Tuning a nanobody against an Aquimarina DUF4248 protein

The starting design is a nanobody modelled with all three CDR loops against a DUF4248 domain-containing protein from Aquimarina. The structures and binding outcomes here are computer predictions, not measurements. Numbering runs sequentially along each chain, without an antibody scheme.

Target: MSGTIGKTNKRYKAVSKTVLHQAYQCSPYTFRQWIKKINRKLGSYSGGLYTPKQVKIIIDHLGEPPLLEDVIYQSKY

Starting nanobody: QVQLQESGGGLVQAGGSLKLSCTASGLTSDLLTMGWFRQIARKKREFVASIDGERGYTNYLDSVKGRFIISRDDAKNTLYLQMNSLKPEDTAVYYCAAAKKFARYGRPEDFDYWGQGTQVTVSS

In CDR1, D30 forms a salt bridge with target K37, and L32 rests on target W34. In CDR2, E54 lies against target C26, T30 and W34 and hydrogen bonds to T30 and the S27 backbone, while R55 meets target Q25 and Y57 covers target P66. In CDR3, K101 runs along target H61 and L62, F102 nestles among target Y24, W34, G63 and P66, and Y105 hydrogen bonds to target E64. Each mutant is compared with the reference, the best design up to that point.

The first mutant combines R104L and R107N in CDR3, and it ranks far worse. R104 only grazes target E64 and P66, and R107 has no stable contact, yet the mutant has no reliable docked position. Losing two positive charges near the acidic E64 may be the cause, though the swaps cannot be separated.

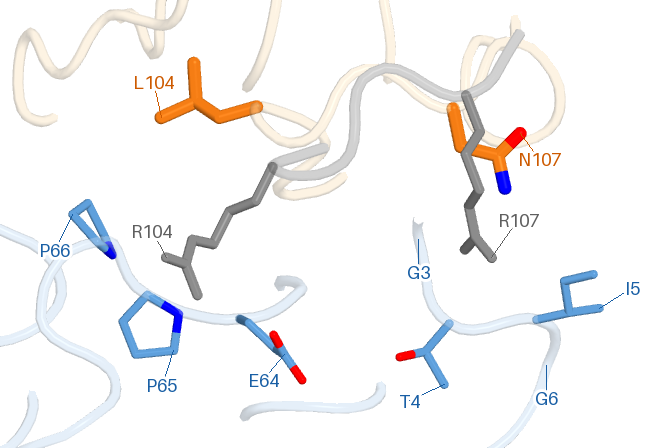
R104L and R107N overlaid on the earlier pose, with old side chains in gray, new ones in orange and target residues, including E64, P65 and P66, in blue. The close-ups each come from a single predicted structure, whose polar contacts are dashed; the text counts only contacts that most of the models share.

Y57L, in CDR2, is predicted to bind more tightly and becomes the reference. Leucine keeps the contact with target P66, and the binder's L32 now also reaches target L62. A smaller aliphatic side chain may fit the proline ring more comfortably and let the neighboring loops settle.

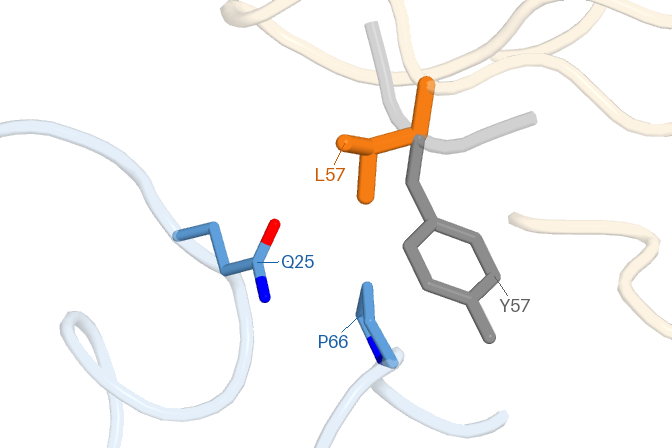
Y57L with target Q25 and P66.

Pairing L57Y with Y105N comes out behind in the prediction. The restored tyrosine only brushes target Q25 instead of covering P66, and binder L32 loses target L62. The shorter N105 gives up both the hydrogen bond and the packing with target E64. Either swap could account for the drop.

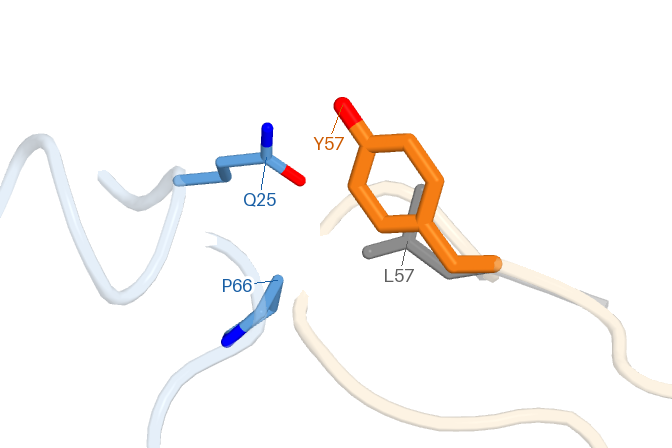
L57Y with target Q25 and P66.

With K101S alone, predicted affinity decreases sharply. The lysine lies along target H61, L62 and G63 and hydrogen bonds to the D60 backbone, whereas the serine mutant cannot be placed with confidence. Serine has neither the long carbon chain nor the positive tip, and either could be what this site needs.

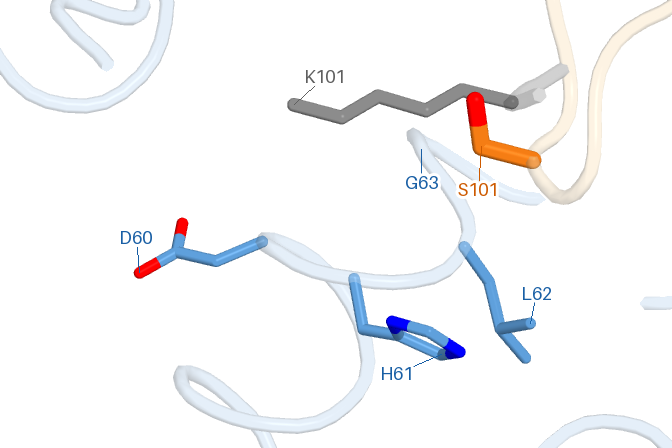
K101S with target D60, H61, L62 and G63.

L57E plus F102G is strongly disfavored by the calculation, and no dependable complex emerges. Glycine removes the ring that sits among target Y24, W34, G63 and P66, while glutamate brings a charge to the nonpolar contact with P66. Both plausibly damage the same hydrophobic patch.

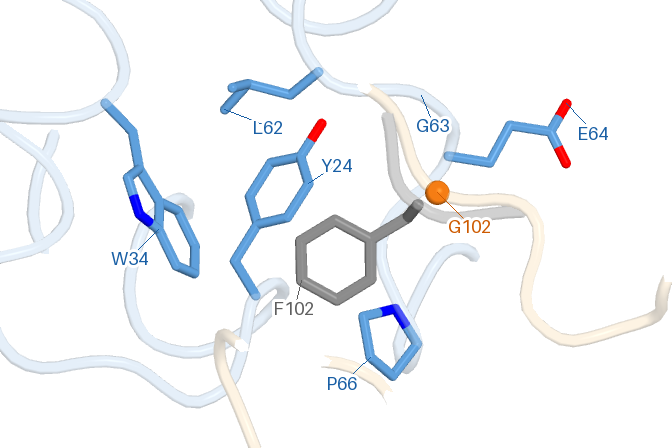
F102G overlaid on the earlier pose, with target Y24, W34, G63 and P66.

Next come G53N and Y105S, which together rank much worse and leave the docking uncertain. G53, in CDR2, sits at the edge of target W34, where an added side chain might crowd the interface or strain the loop. Serine at 105 is probably too short to replace tyrosine against target E64.

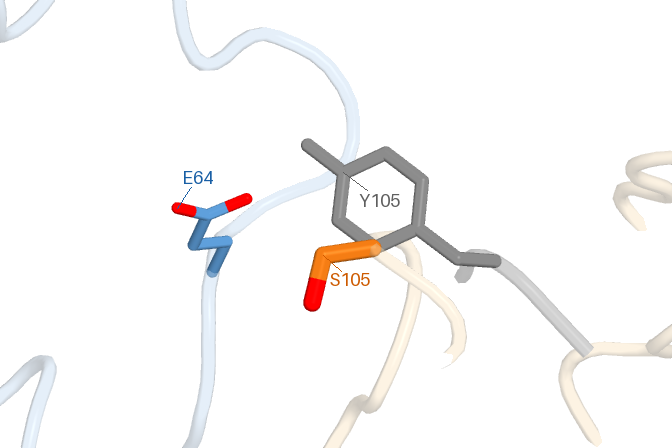
Y105S with target E64.

The mutant carrying L32T and K101I is predicted to bind far more weakly, with no trustworthy pose. Threonine offers less nonpolar surface than the leucine that touches target W34 and L62. Isoleucine is shorter than lysine and uncharged, so it may be a poor match for the target's D60 to G63 stretch. Their shares of the loss are unknown.

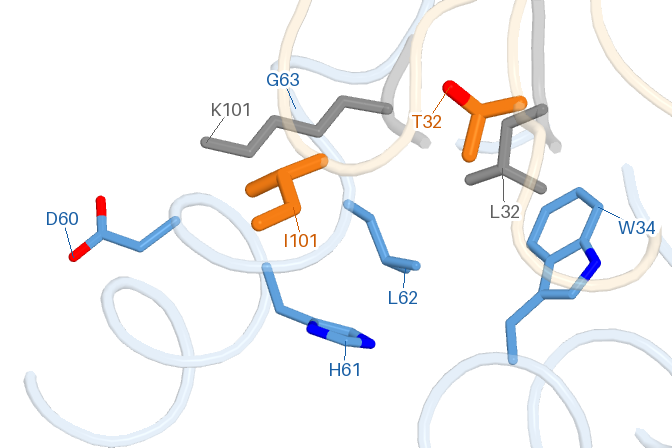
K101I and L32T overlaid on the earlier pose, with target W34 and D60 to G63.

L32I with R55I comes out ahead in the prediction, and both swaps enter the reference. I32 stays on target W34 but leaves L62, and I55 lies against target Q25 without arginine's hydrogen bond. Binder E54 also loses target W34, and binder K101 loses target H61 and its bond to the D60 backbone. The contacts don't explain the gain, but they suggest those particular interactions are dispensable.

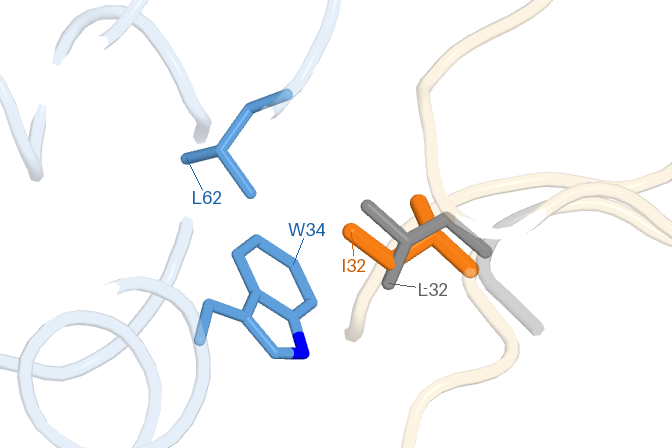
L32I with target W34 and L62.

Reversing two charges with R104E and R107D makes predicted affinity fall steeply, and the pose becomes unreliable. In the reference, R104 rests on target P66 and R107 just skims target T4. Repulsion from nearby target E64 is a reasonable guess, but the neutral replacements also fared badly, so simply losing the positive charges may be enough.

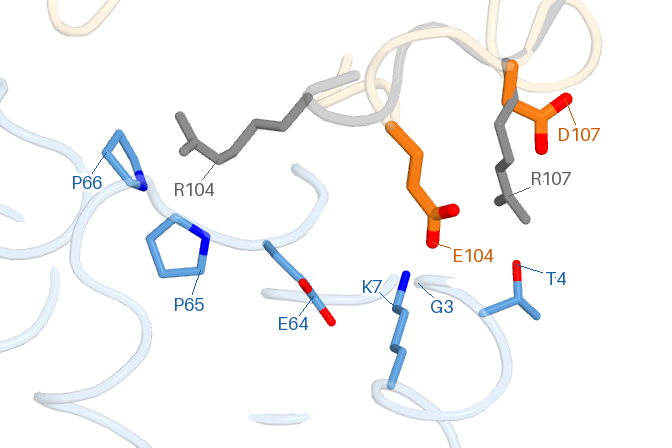
R104E and R107D overlaid on the earlier pose, with target T4, E64, P65 and P66.

L57Y combined with F102M ranks far worse. Tyrosine again trades target P66 for a glancing touch on Q25. Methionine keeps phenylalanine's contacts with target Y24, W34 and P66 and its backbone hydrogen bond to L62, and even adds G63. The contacts hardly explain so large a drop, although a flexible chain may fill an aromatic pocket less well than a flat ring.

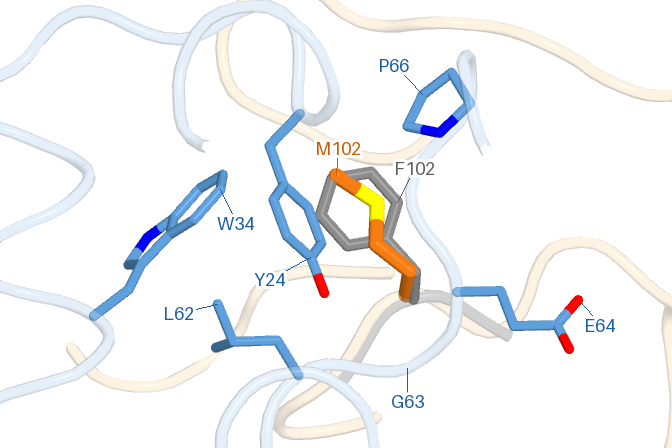
F102M with target Y24, W34, L62, G63 and P66.

The calculation heavily disfavors K101Y with R104V, and gives no convincing placement. The lysine on target L62 becomes a bulky ring, and the arginine on target P66 becomes a short branched group. Once again CDR3 loses two positive charges, and hydrophobic replacements apparently don't compensate.

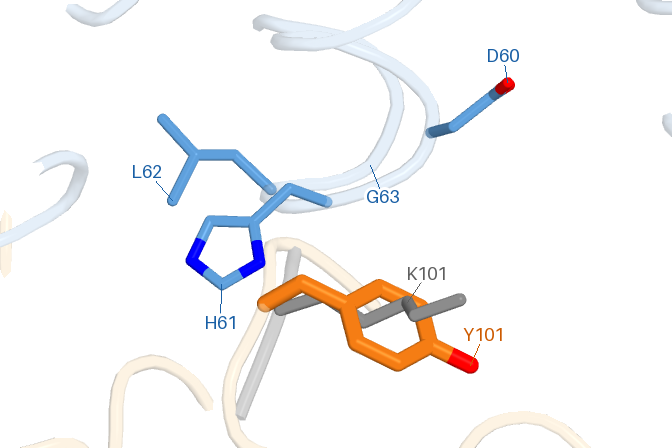
K101Y overlaid on the earlier pose, with target D60 to G63.

D30G on its own is predicted to bind much more weakly. The salt bridge to target K37 disappears, and glycine makes no lasting contact. New contacts from binder L57 to target Q25 and from binder R104 to the target P65 backbone don't make up for it. This points to the charge pair as an anchor, though glycine may also loosen CDR1.

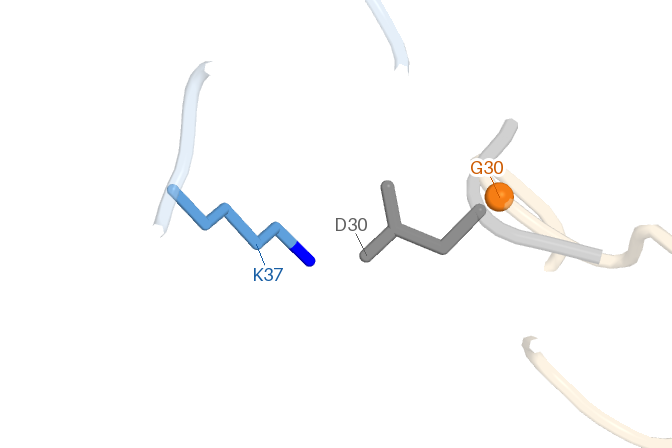
D30G with target K37.

D30W together with K101F falls far behind in the prediction, without a well-defined pose. Aromatic rings replace both the acid paired with target K37 and the lysine on target L62. Each position has already proved sensitive alone, and added bulk seems no substitute for the original chemistry.

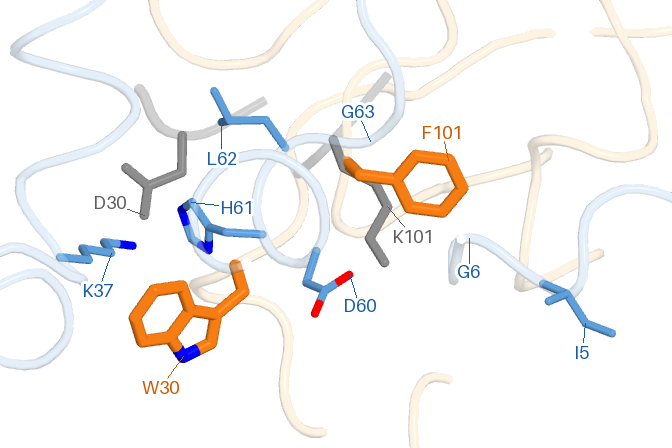
K101F and D30W with target K37 and D60 to G63.

For I32N with L57G, predicted affinity drops by a wide margin and the binder has no clear seat. Asparagine puts a polar amide where isoleucine meets target W34, and glycine removes the side chain covering target P66. The likely cost is lost hydrophobic packing at one or both sites.

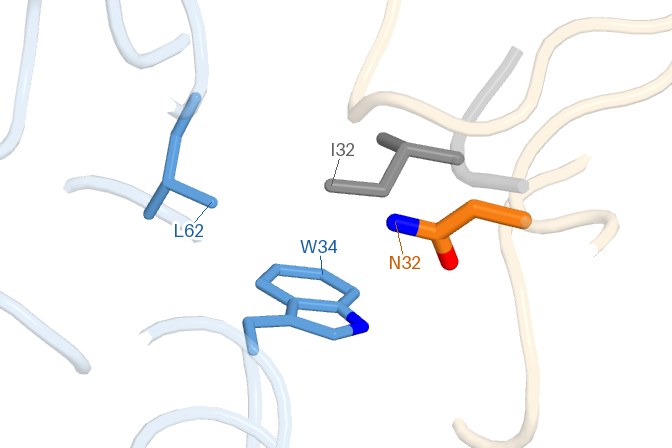
I32N with target W34 and L62.

The D30E and D52M mutant is favored by the calculation and takes over as the reference. Glutamate preserves the salt bridge with target K37, and binder R104 gains a hydrogen bond to the target P65 backbone. Position 52, in CDR2, has no steady target contact before or after. The longer acid may reach K37 more easily, or methionine may help indirectly by shaping its loop, so neither gets sole credit.

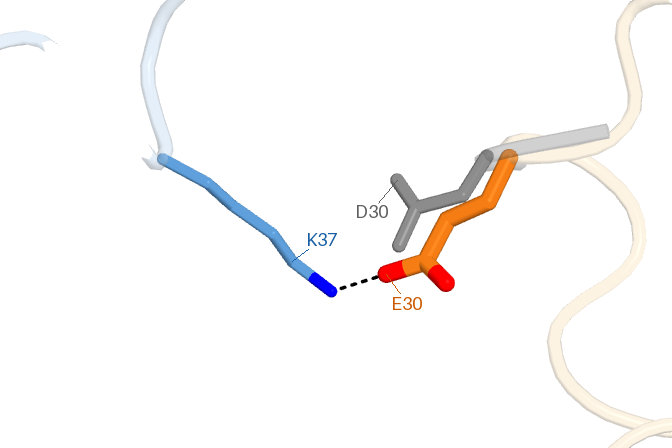
D30E with target K37.

A103S with R104K ranks about the same, so the reference stays. R104 lies against target E64 and P65, with a salt bridge to the first and a hydrogen bond to the backbone of the second. Lysine only grazes E64, binder Y105 loses its hold on that residue too, and position 103 stays clear of the target. That so much can go at little cost suggests that positive charge matters more here than exact contacts.

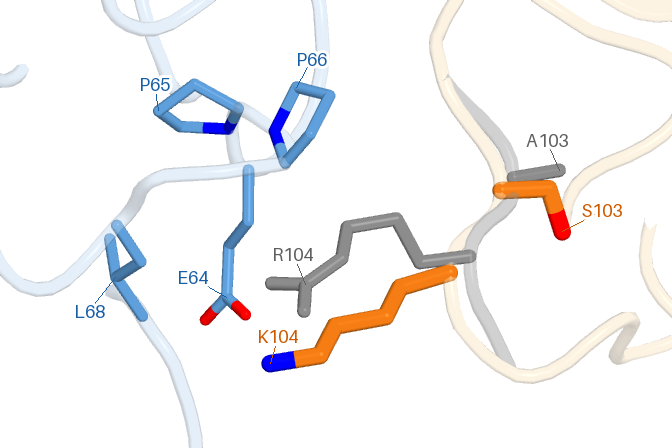
R104K and A103S with target E64, P65 and P66.

R104K with P108E likewise leaves predicted affinity essentially unchanged, and is not kept. This time lysine retains the hydrogen bond to the target P65 backbone, but not the salt bridge with E64. Position 108 makes no stable contact as either proline or glutamate, which may be why an acid is tolerated there.

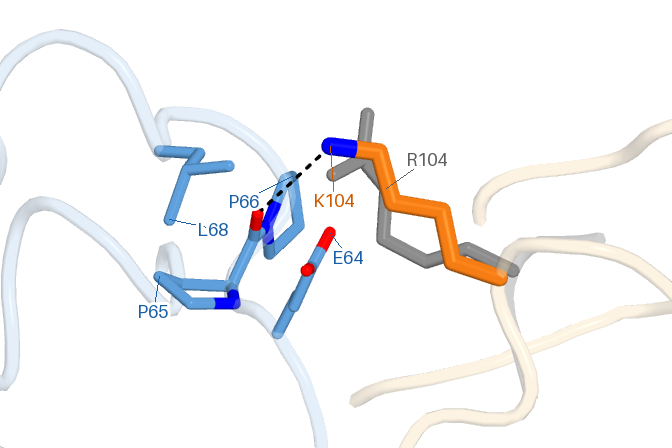
R104K with target E64, P65 and P66.

L57Y by itself is predicted to bind more weakly. Tyrosine leaves target P66 and barely reaches Q25, and a new contact between binder F102 and target G63 doesn't offset that. This confirms the calculation's preference for leucine. The drop is smaller than when F102M came along, hinting that methionine carried its own cost, although the references differ.

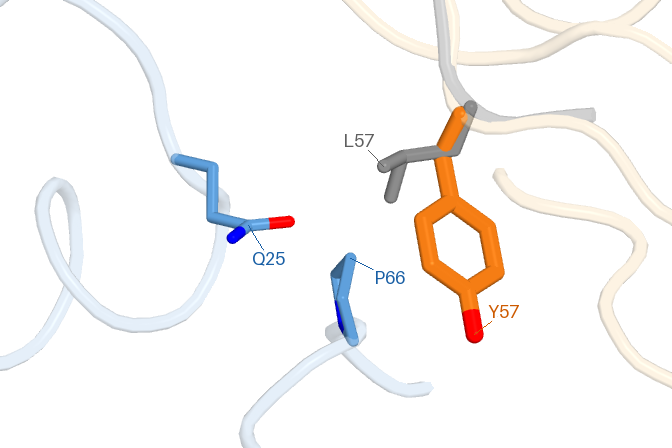
L57Y with target Q25 and P66.

The best design overall carries D30E, L32I, D52M, R55I and Y57L. It ranks far better than the start, and its interface is predicted with confidence.

Final nanobody: QVQLQESGGGLVQAGGSLKLSCTASGLTSELITMGWFRQIARKKREFVASIMGEIGLTNYLDSVKGRFIISRDDAKNTLYLQMNSLKPEDTAVYYCAAAKKFARYGRPEDFDYWGQGTQVTVSS

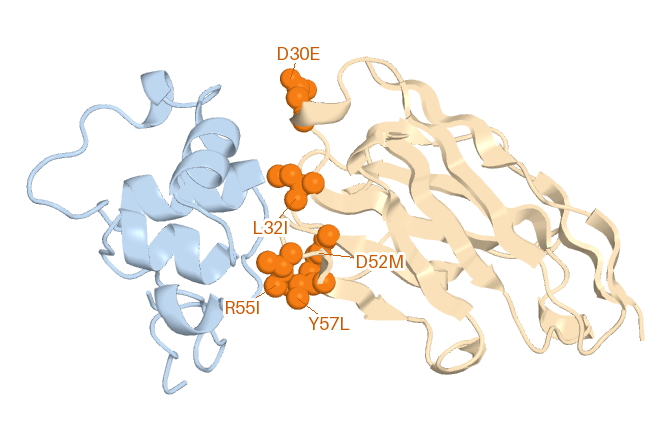
The final complex, with the target in pale blue, the binder in pale orange and the side chains that differ from the start as orange spheres.

For this target, the predictions favor a hydrophobic center flanked by complementary charges. The center is binder F102 among target Y24, W34 and P66, with its backbone bonded to L62, supported by isoleucine or leucine at 32 on target W34 and leucine at 57 on target P66. Around it, they favor an acid at 30 for target K37, lysine at 101 along target L62 and G63, and arginine or lysine at 104 near target E64. The best design also has I55 on target Q25, Y105 on target E64, and E54 bonded to target S27 and T30, though none of these was tested alone.

The clearest things to avoid, each disfavored as a single swap, are glycine at 30, serine at 101 and tyrosine at 57. Evidence from paired swaps also argues against stripping the positive charge from 104 and 107, replacing the ring at 102, putting polar residues at 32, or using aromatic bulk in place of the charges at 30 and 101.